Target, an AMMECR1 domain-containing protein from Colwelliaceae: MPALSCIELTTAEQQLAIDMVWLVLRESIKQQQLVMPAMPDCTVLQQQAGCFITLYVDEQLRGCIGTSVAEKPLWQNICTYSYNSAFKDYRFDPIKFAELKQLSFQISILSACSSIDNLGEQALVSELNAGVDGLVIEYQQHNALFLPSVWDALPKPEVFVAKLKVKAGLAEDYWHPDIKLFRFQTLLIKSAS

Starting minibinder, 93 residues: MSDKERMKEFRRLLREFEEKAEELAKLLKSGTEQEQMPVMKEMRKIADKLFDAIDKMEDPEEKAEAKKLLQDALKAARKTHKVLKKRGMFAFF

Folding the sequences together gives this model.
Amino acid sequence: MPALSCIELTTAEQQLAIDMVWLVLRESIKQQQLVMPAMPDCTVLQQQAGCFITLYVDEQLRGCIGTSVAEKPLWQNICTYSYNSAFKDYRFDPIKFAELKQLSFQISILSACSSIDNLGEQALVSELNAGVDGLVIEYQQHNALFLPSVWDALPKPEVFVAKLKVKAGLAEDYWHPDIKLFRFQTLLIKSAS
Amino acid sequence: MSDKERMKEFRRLLREFEEKAEELAKLLKSGTEQEQMPVMKEMRKIADKLFDAIDKMEDPEEKAEAKKLLQDALKAARKTHKVLKKRGMFAFF
């Protein structure tokens, strides 16, 4: 079966998602805690989907937290992970009001995952669509995920797969027939048009 | 659970985080990515627990103290952040 497409959002629906991120960031800085907006009047944002929120200040990474678990409405995940990316990414200090002038962000909305038959590592490397596919690997207690944006840093599929194994806690040269593989795609919404 | 008990558990978790950060710093100098990755994953898990512990504190003075302690520990880990960013691995973790 072909891979699933992402949830589609119109330009206006994408702007609503962008506006929610800005609202959460500004209000949560003022309140020093997560401030959830009201449920949007927007059916597509009420669908269940995982997302990641990536923040940039002066075009440098400033936080990136999210979930692949599609068990909550998309608007709730967008708001929660906007806050978590700004305040609960241990790699960075909590975001400050002064940084908002130089802030931009991306919203990555995940499609449903579709399984990939494990026909060996080389088959996987040959099948992946660089720049398009997100990849999930699961083997016993080892699991990891790369978003499609990781292709920017790891454009070679063999390196992409090897580094995903390392993130999962496996050796770069390890492969087992019981490894489970899944692919997904993302709809990418950028704060600046 | 009282805020005194929450602060005691928070300080225990914070010591654990600091130990992992020191371990990562050593591994960045002399270790492999395969050795570094499990430590980074554990640090994120501990940090999530630290943030949750702060959220559950009711006394504003205790909460403010816990936030300061966590920020100090994160600053100590800042060298790790610069190394990962320079190597282009930062976006993966």

The site includes the target's stretch from F87 to P94, which displays Y90 and R91, and a second patch running from K163 to E172. Binder helix 2 spans both, while helix 3 and the C-terminal loop also meet the first. All structures and binding effects here are inferred by computation, not observed. Each design is compared with the parent sequence, the best so far.

## Design 1

What does P38M + F90S do to the starting binder?

Prediction: Binding is improved, and this becomes the parent sequence. In helix 2, P38 has no steady contact, whereas M38 packs on target G169, and binder Q34 gains a hydrogen bond to that glycine's backbone. Removing proline may also steady the helix. In the loop, S90 gives up phenylalanine's packing on target R91 and F92.

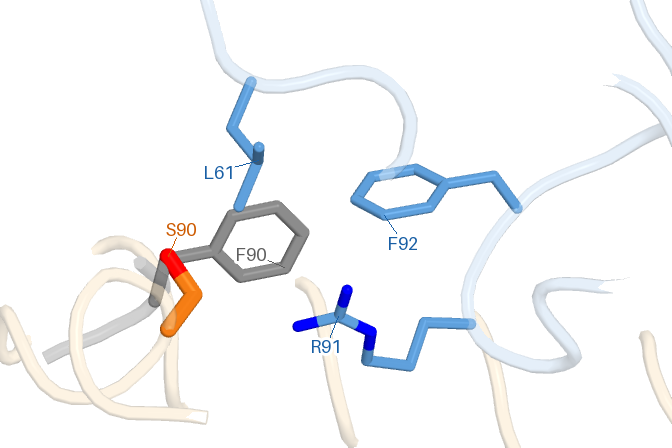
F90S beside target L61, R91 and F92, with old side chains gray, new ones orange and target residues blue. Dashes in these pictures mark polar contacts in a single prediction; the description keeps to bonds found in a majority of the models.

## Design 2

How does M40L + F93Y fare?

Prediction: Binding is essentially unchanged, so the parent stays. Either residue at helix 2 position 40 only grazes target Y90. In the loop, Y93 trades packing on target K167 and a backbone hydrogen bond to R91 for packing on R91, apparently an even exchange.

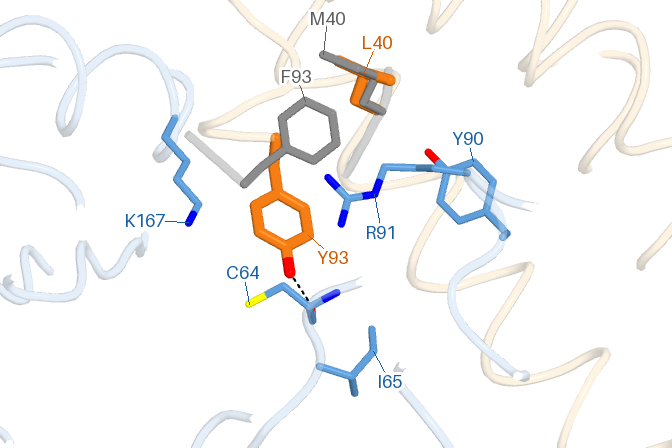
F93Y + M40L with target Y90, R91 and K167.

## Design 3

What follows from F51I + R78W?

Prediction: The design underperforms badly in silico, with no reliable binding pose. In the parent, F51 of helix 2 rests on target K88. R78 of helix 3 hydrogen-bonds to the backbone of target Y90 and F92 and forms a salt bridge with D93. Tryptophan cannot reproduce that network, but either replacement could be responsible.

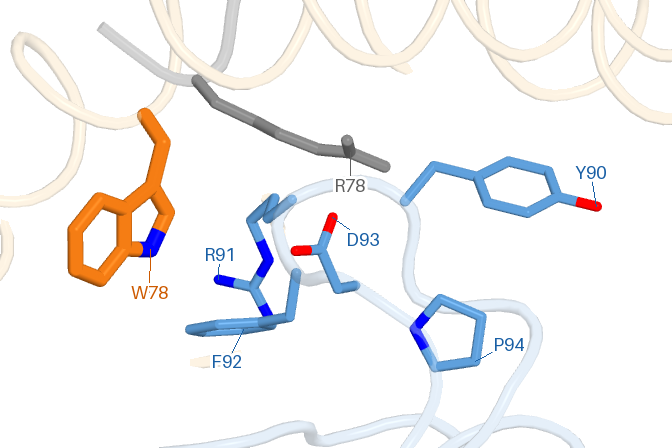
R78W with target Y90 through P94.

## Design 4

What is the effect of E33R + F51M, both in helix 2?

Prediction: Binding is sharply reduced, and the binder's placement is uncertain. E33 pairs with target K163, so arginine could turn attraction into repulsion. Position 51 again loses the ring that lies against target K88, a second possible cause.

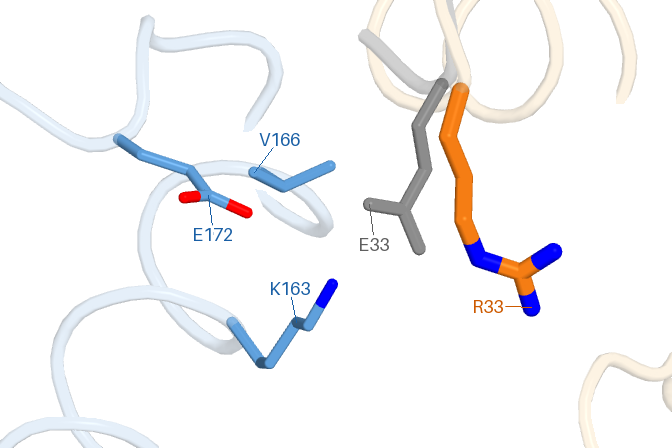
E33R, overlaid on the earlier pose, with target K163, V166 and E172.

## Design 5

How does R78Y + A91S compare with the parent?

Prediction: The pair is computed to be strongly unfavorable. Y78 only brushes target R91, losing arginine's hydrogen bonds and salt bridge, and binder Q71 leaves target P94. Loop position 91 has no steady contact before or after, making the tyrosine the likelier cause.

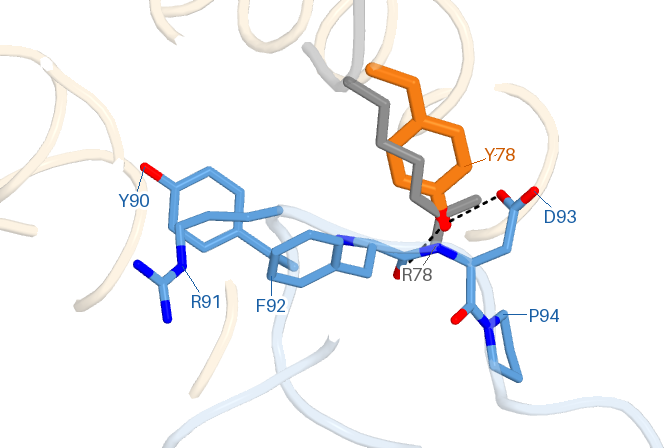
R78Y with target Y90 through P94.

## Design 6

What happens with M38R + K41R + R78K?

Prediction: Binding is greatly reduced. In helix 2, R38 loses methionine's packing on target G169, and R41 loses lysine's hydrogen bond to the backbone of target N143. K78 keeps the salt bridge to target D93 but none of arginine's other contacts. Preserving charge at 41 and 78 is not enough in this combination.

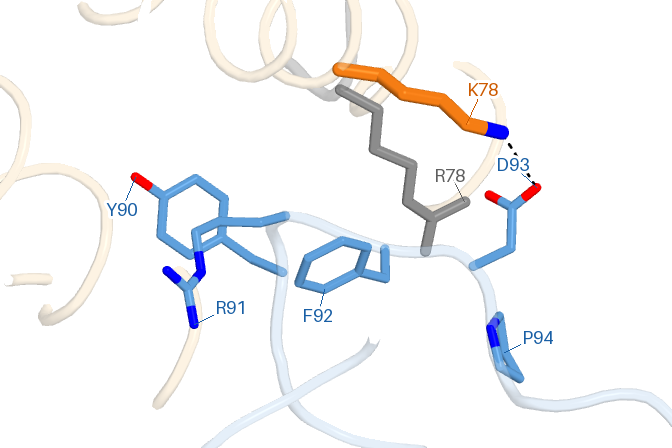
R78K with target Y90 through P94.

## Design 7

What does Q34D + K41S + F51W do along helix 2?

Prediction: It outperforms the parent in silico and replaces it. D34 gives up glutamine's hydrogen bond to target G169 and takes over the K163 salt bridge from binder E33, despite the like charge of target E172 nearby. S41 bonds to the backbone of target K167, while binder K45 assumes the bond to target N143. W51 keeps a ring against target K88. No single replacement can be credited.

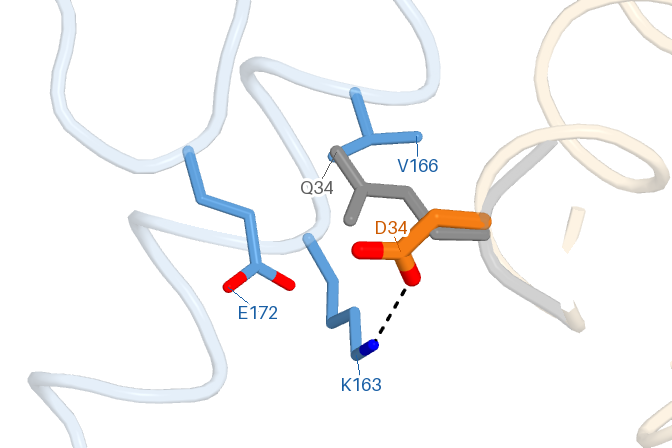
Q34D with target K163, V166 and E172, the old binder overlaid on the new pose.

## Design 8

How does M43K + L74K fare?

Prediction: The combination is computed to be highly unfavorable, and no dependable pose emerges. M43 in helix 2 and L74 in helix 3 both pack on target Y90. Lysines probably make this nonpolar cradle costly to bury and may disturb packing between the helices.

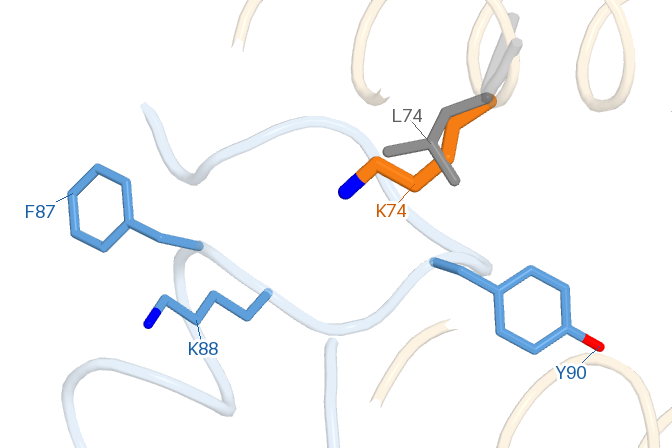
L74K, overlaid on the earlier pose, with target F87, K88 and Y90.

## Design 9

What comes of R78M + K85Q in helix 3?

Prediction: Binding is about the same, and neither replacement is kept. M78 loses the hydrogen bonds and salt bridge but still packs on target R91, F92 and D93, suggesting that a flexible nonpolar chain can substitute for arginine. Q85 retains lysine's hydrogen bond to the backbone of target L61.

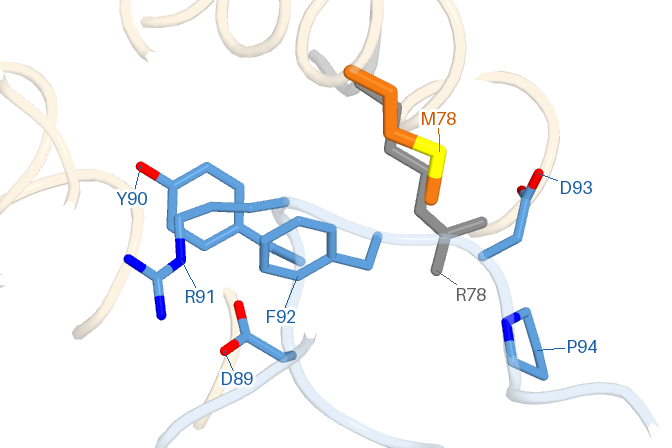
R78M with target D89 through P94.

## Design 10

What is the outcome of M43P + R44F + D55L?

Prediction: The design falls far below the parent in silico and has no trustworthy pose. M43 and R44 pack on target Y90, and D55 pairs with target K88. Proline may kink helix 2, and leucine cannot form the salt bridge, but the three effects cannot be separated.

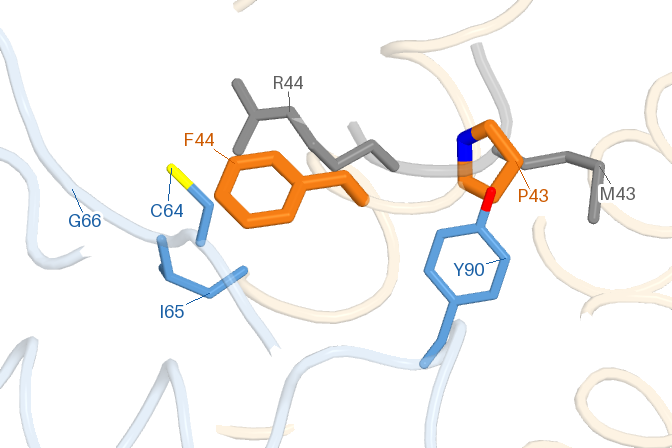
R44F + M43P with target C64, I65, G66 and Y90.

## Design 11

How does Q36I + L74A affect the binder?

Prediction: Binding is improved, giving a new parent sequence. Helix 2 position 36 has no steady target contact either way. A74 makes much less contact with target Y90 than leucine does, and binder R44 leaves that ring, but A47 now packs on it. Binder Q71 meets target P94, and binder E33 regains target K163. The smaller residue may let the helices seat differently, though I36 could contribute indirectly.

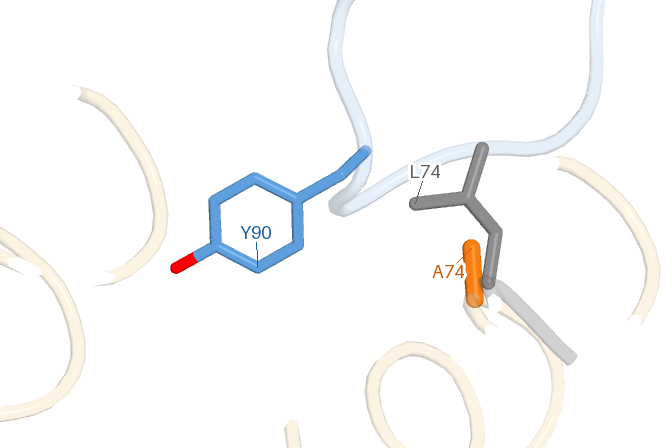
L74A beside target Y90.

## Design 12

What does D34N + M38Y do?

Prediction: The pair is computed to be roughly neutral and is not kept. N34 exchanges the salt bridge for hydrogen bonds to target K163 and E172, perhaps balancing lost attraction with relieved repulsion. Y38 packs on target G169 but lacks methionine's contact with V166.

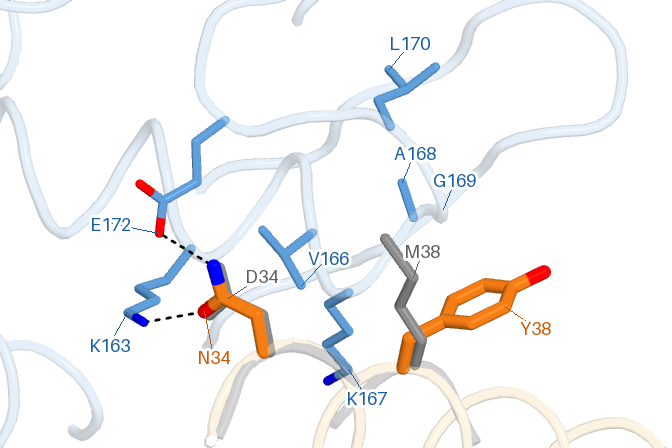
D34N + M38Y with target K163, V166, G169 and E172.

## Design 13

How does M43L + V83I compare?

Prediction: It matches the parent in silico, so the parent remains. L43 packs on target Y90 as methionine does, consistent with a need for nonpolar character there. Neither residue at helix 3 position 83 steadily touches the target.

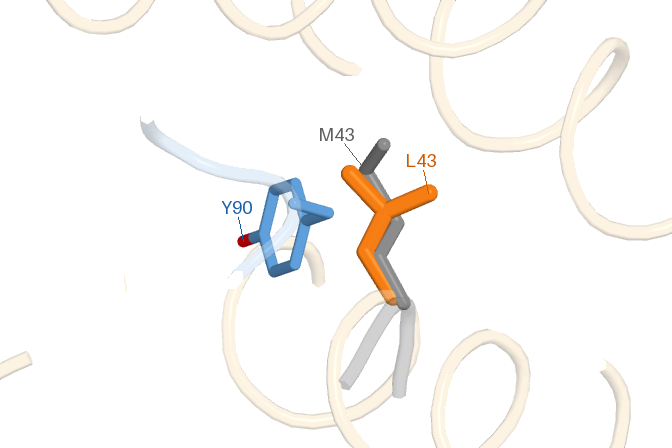
M43L beside target Y90.

## Design 14

What results from M38Y + R78V?

Prediction: Binding is little changed, and the parent is retained. Y38 packs on target A168 and G169 in place of V166 and G169. V78 lacks arginine's polar bonds yet still packs on target R91 and F92, again suggesting that the D93 salt bridge is dispensable. Binder E33 and Q71 lose their contacts too, and why all this costs so little is unclear.

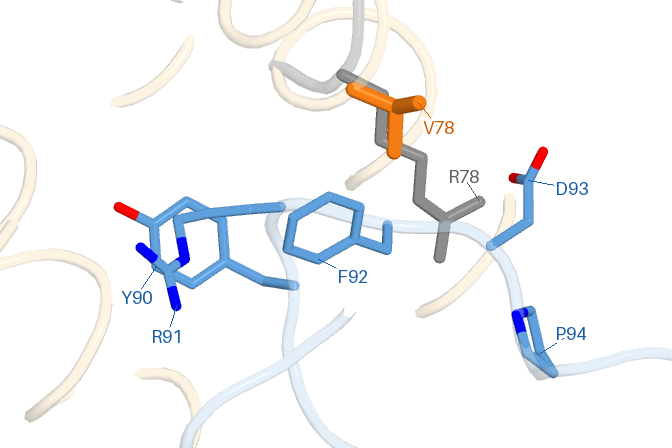
R78V with target Y90 through P94.

## Design 15

What is the effect of D55F + K67R + A77G?

Prediction: Binding is heavily reduced. F55 loses the salt bridge to target K88 and finds no new partner. In helix 3, R67 loses only a faint touch on target Q32. G77 removes a methyl group from against target Y90 and may loosen the helix, while binder A47 also leaves that ring. The changes at 55 and 77 are the likelier causes.

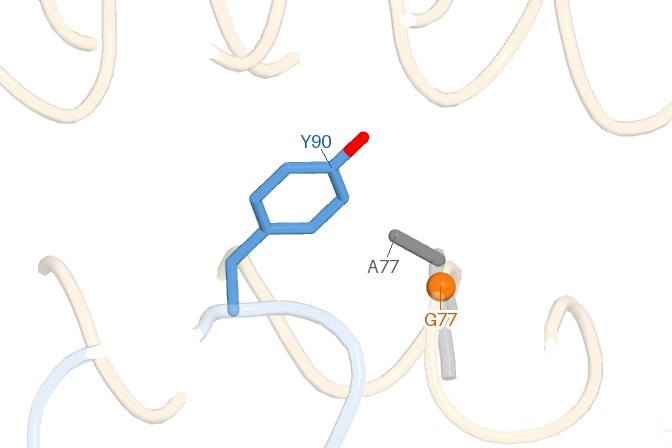
A77G beside target Y90.

## What the target wants

The best overall is design 11, which carries Q34D + Q36I + P38M + K41S + F51W + L74A + F90S. It far outperforms the starting binder in silico, with a confidently modelled interface.

Final sequence: MSDKERMKEFRRLLREFEEKAEELAKLLKSGTEDEIMMVMSEMRKIADKLWDAIDKMEDPEEKAEAKKLLQDAAKAARKTHKVLKKRGMSAFF

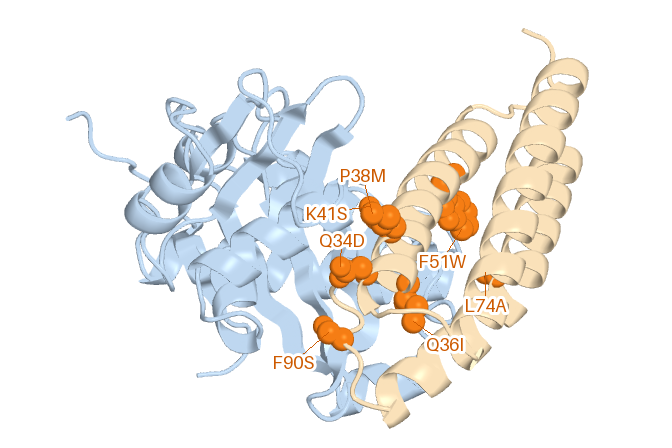
The final complex, with the target pale blue, the binder pale orange and side chains that differ from the start as orange spheres.

The predictions favor a nonpolar cradle for target Y90, built from binder F17, methionine or leucine at 43, and alanines at 47 and 77, with a small residue at 74. Beside target K88, they favor an aromatic ring at binder 51 and aspartate at 55. Against target R91 and F92, binder 78 can be arginine, methionine or valine.

At the second patch, they favor binder E33 and aspartate or asparagine at 34 facing target K163, with M37 on target V166 and methionine or tyrosine at 38 on target G169. Binder S41 and K45 supply hydrogen bonds to the target's backbone.

Every replacement comes with others, so the cautions are inferences. The predictions argue against lysines around target Y90, arginine at binder 33 or 38, proline at 43, glycine at 77, aromatic rings or lysine at 78, and loss of the ring at 51 or the acid at 55.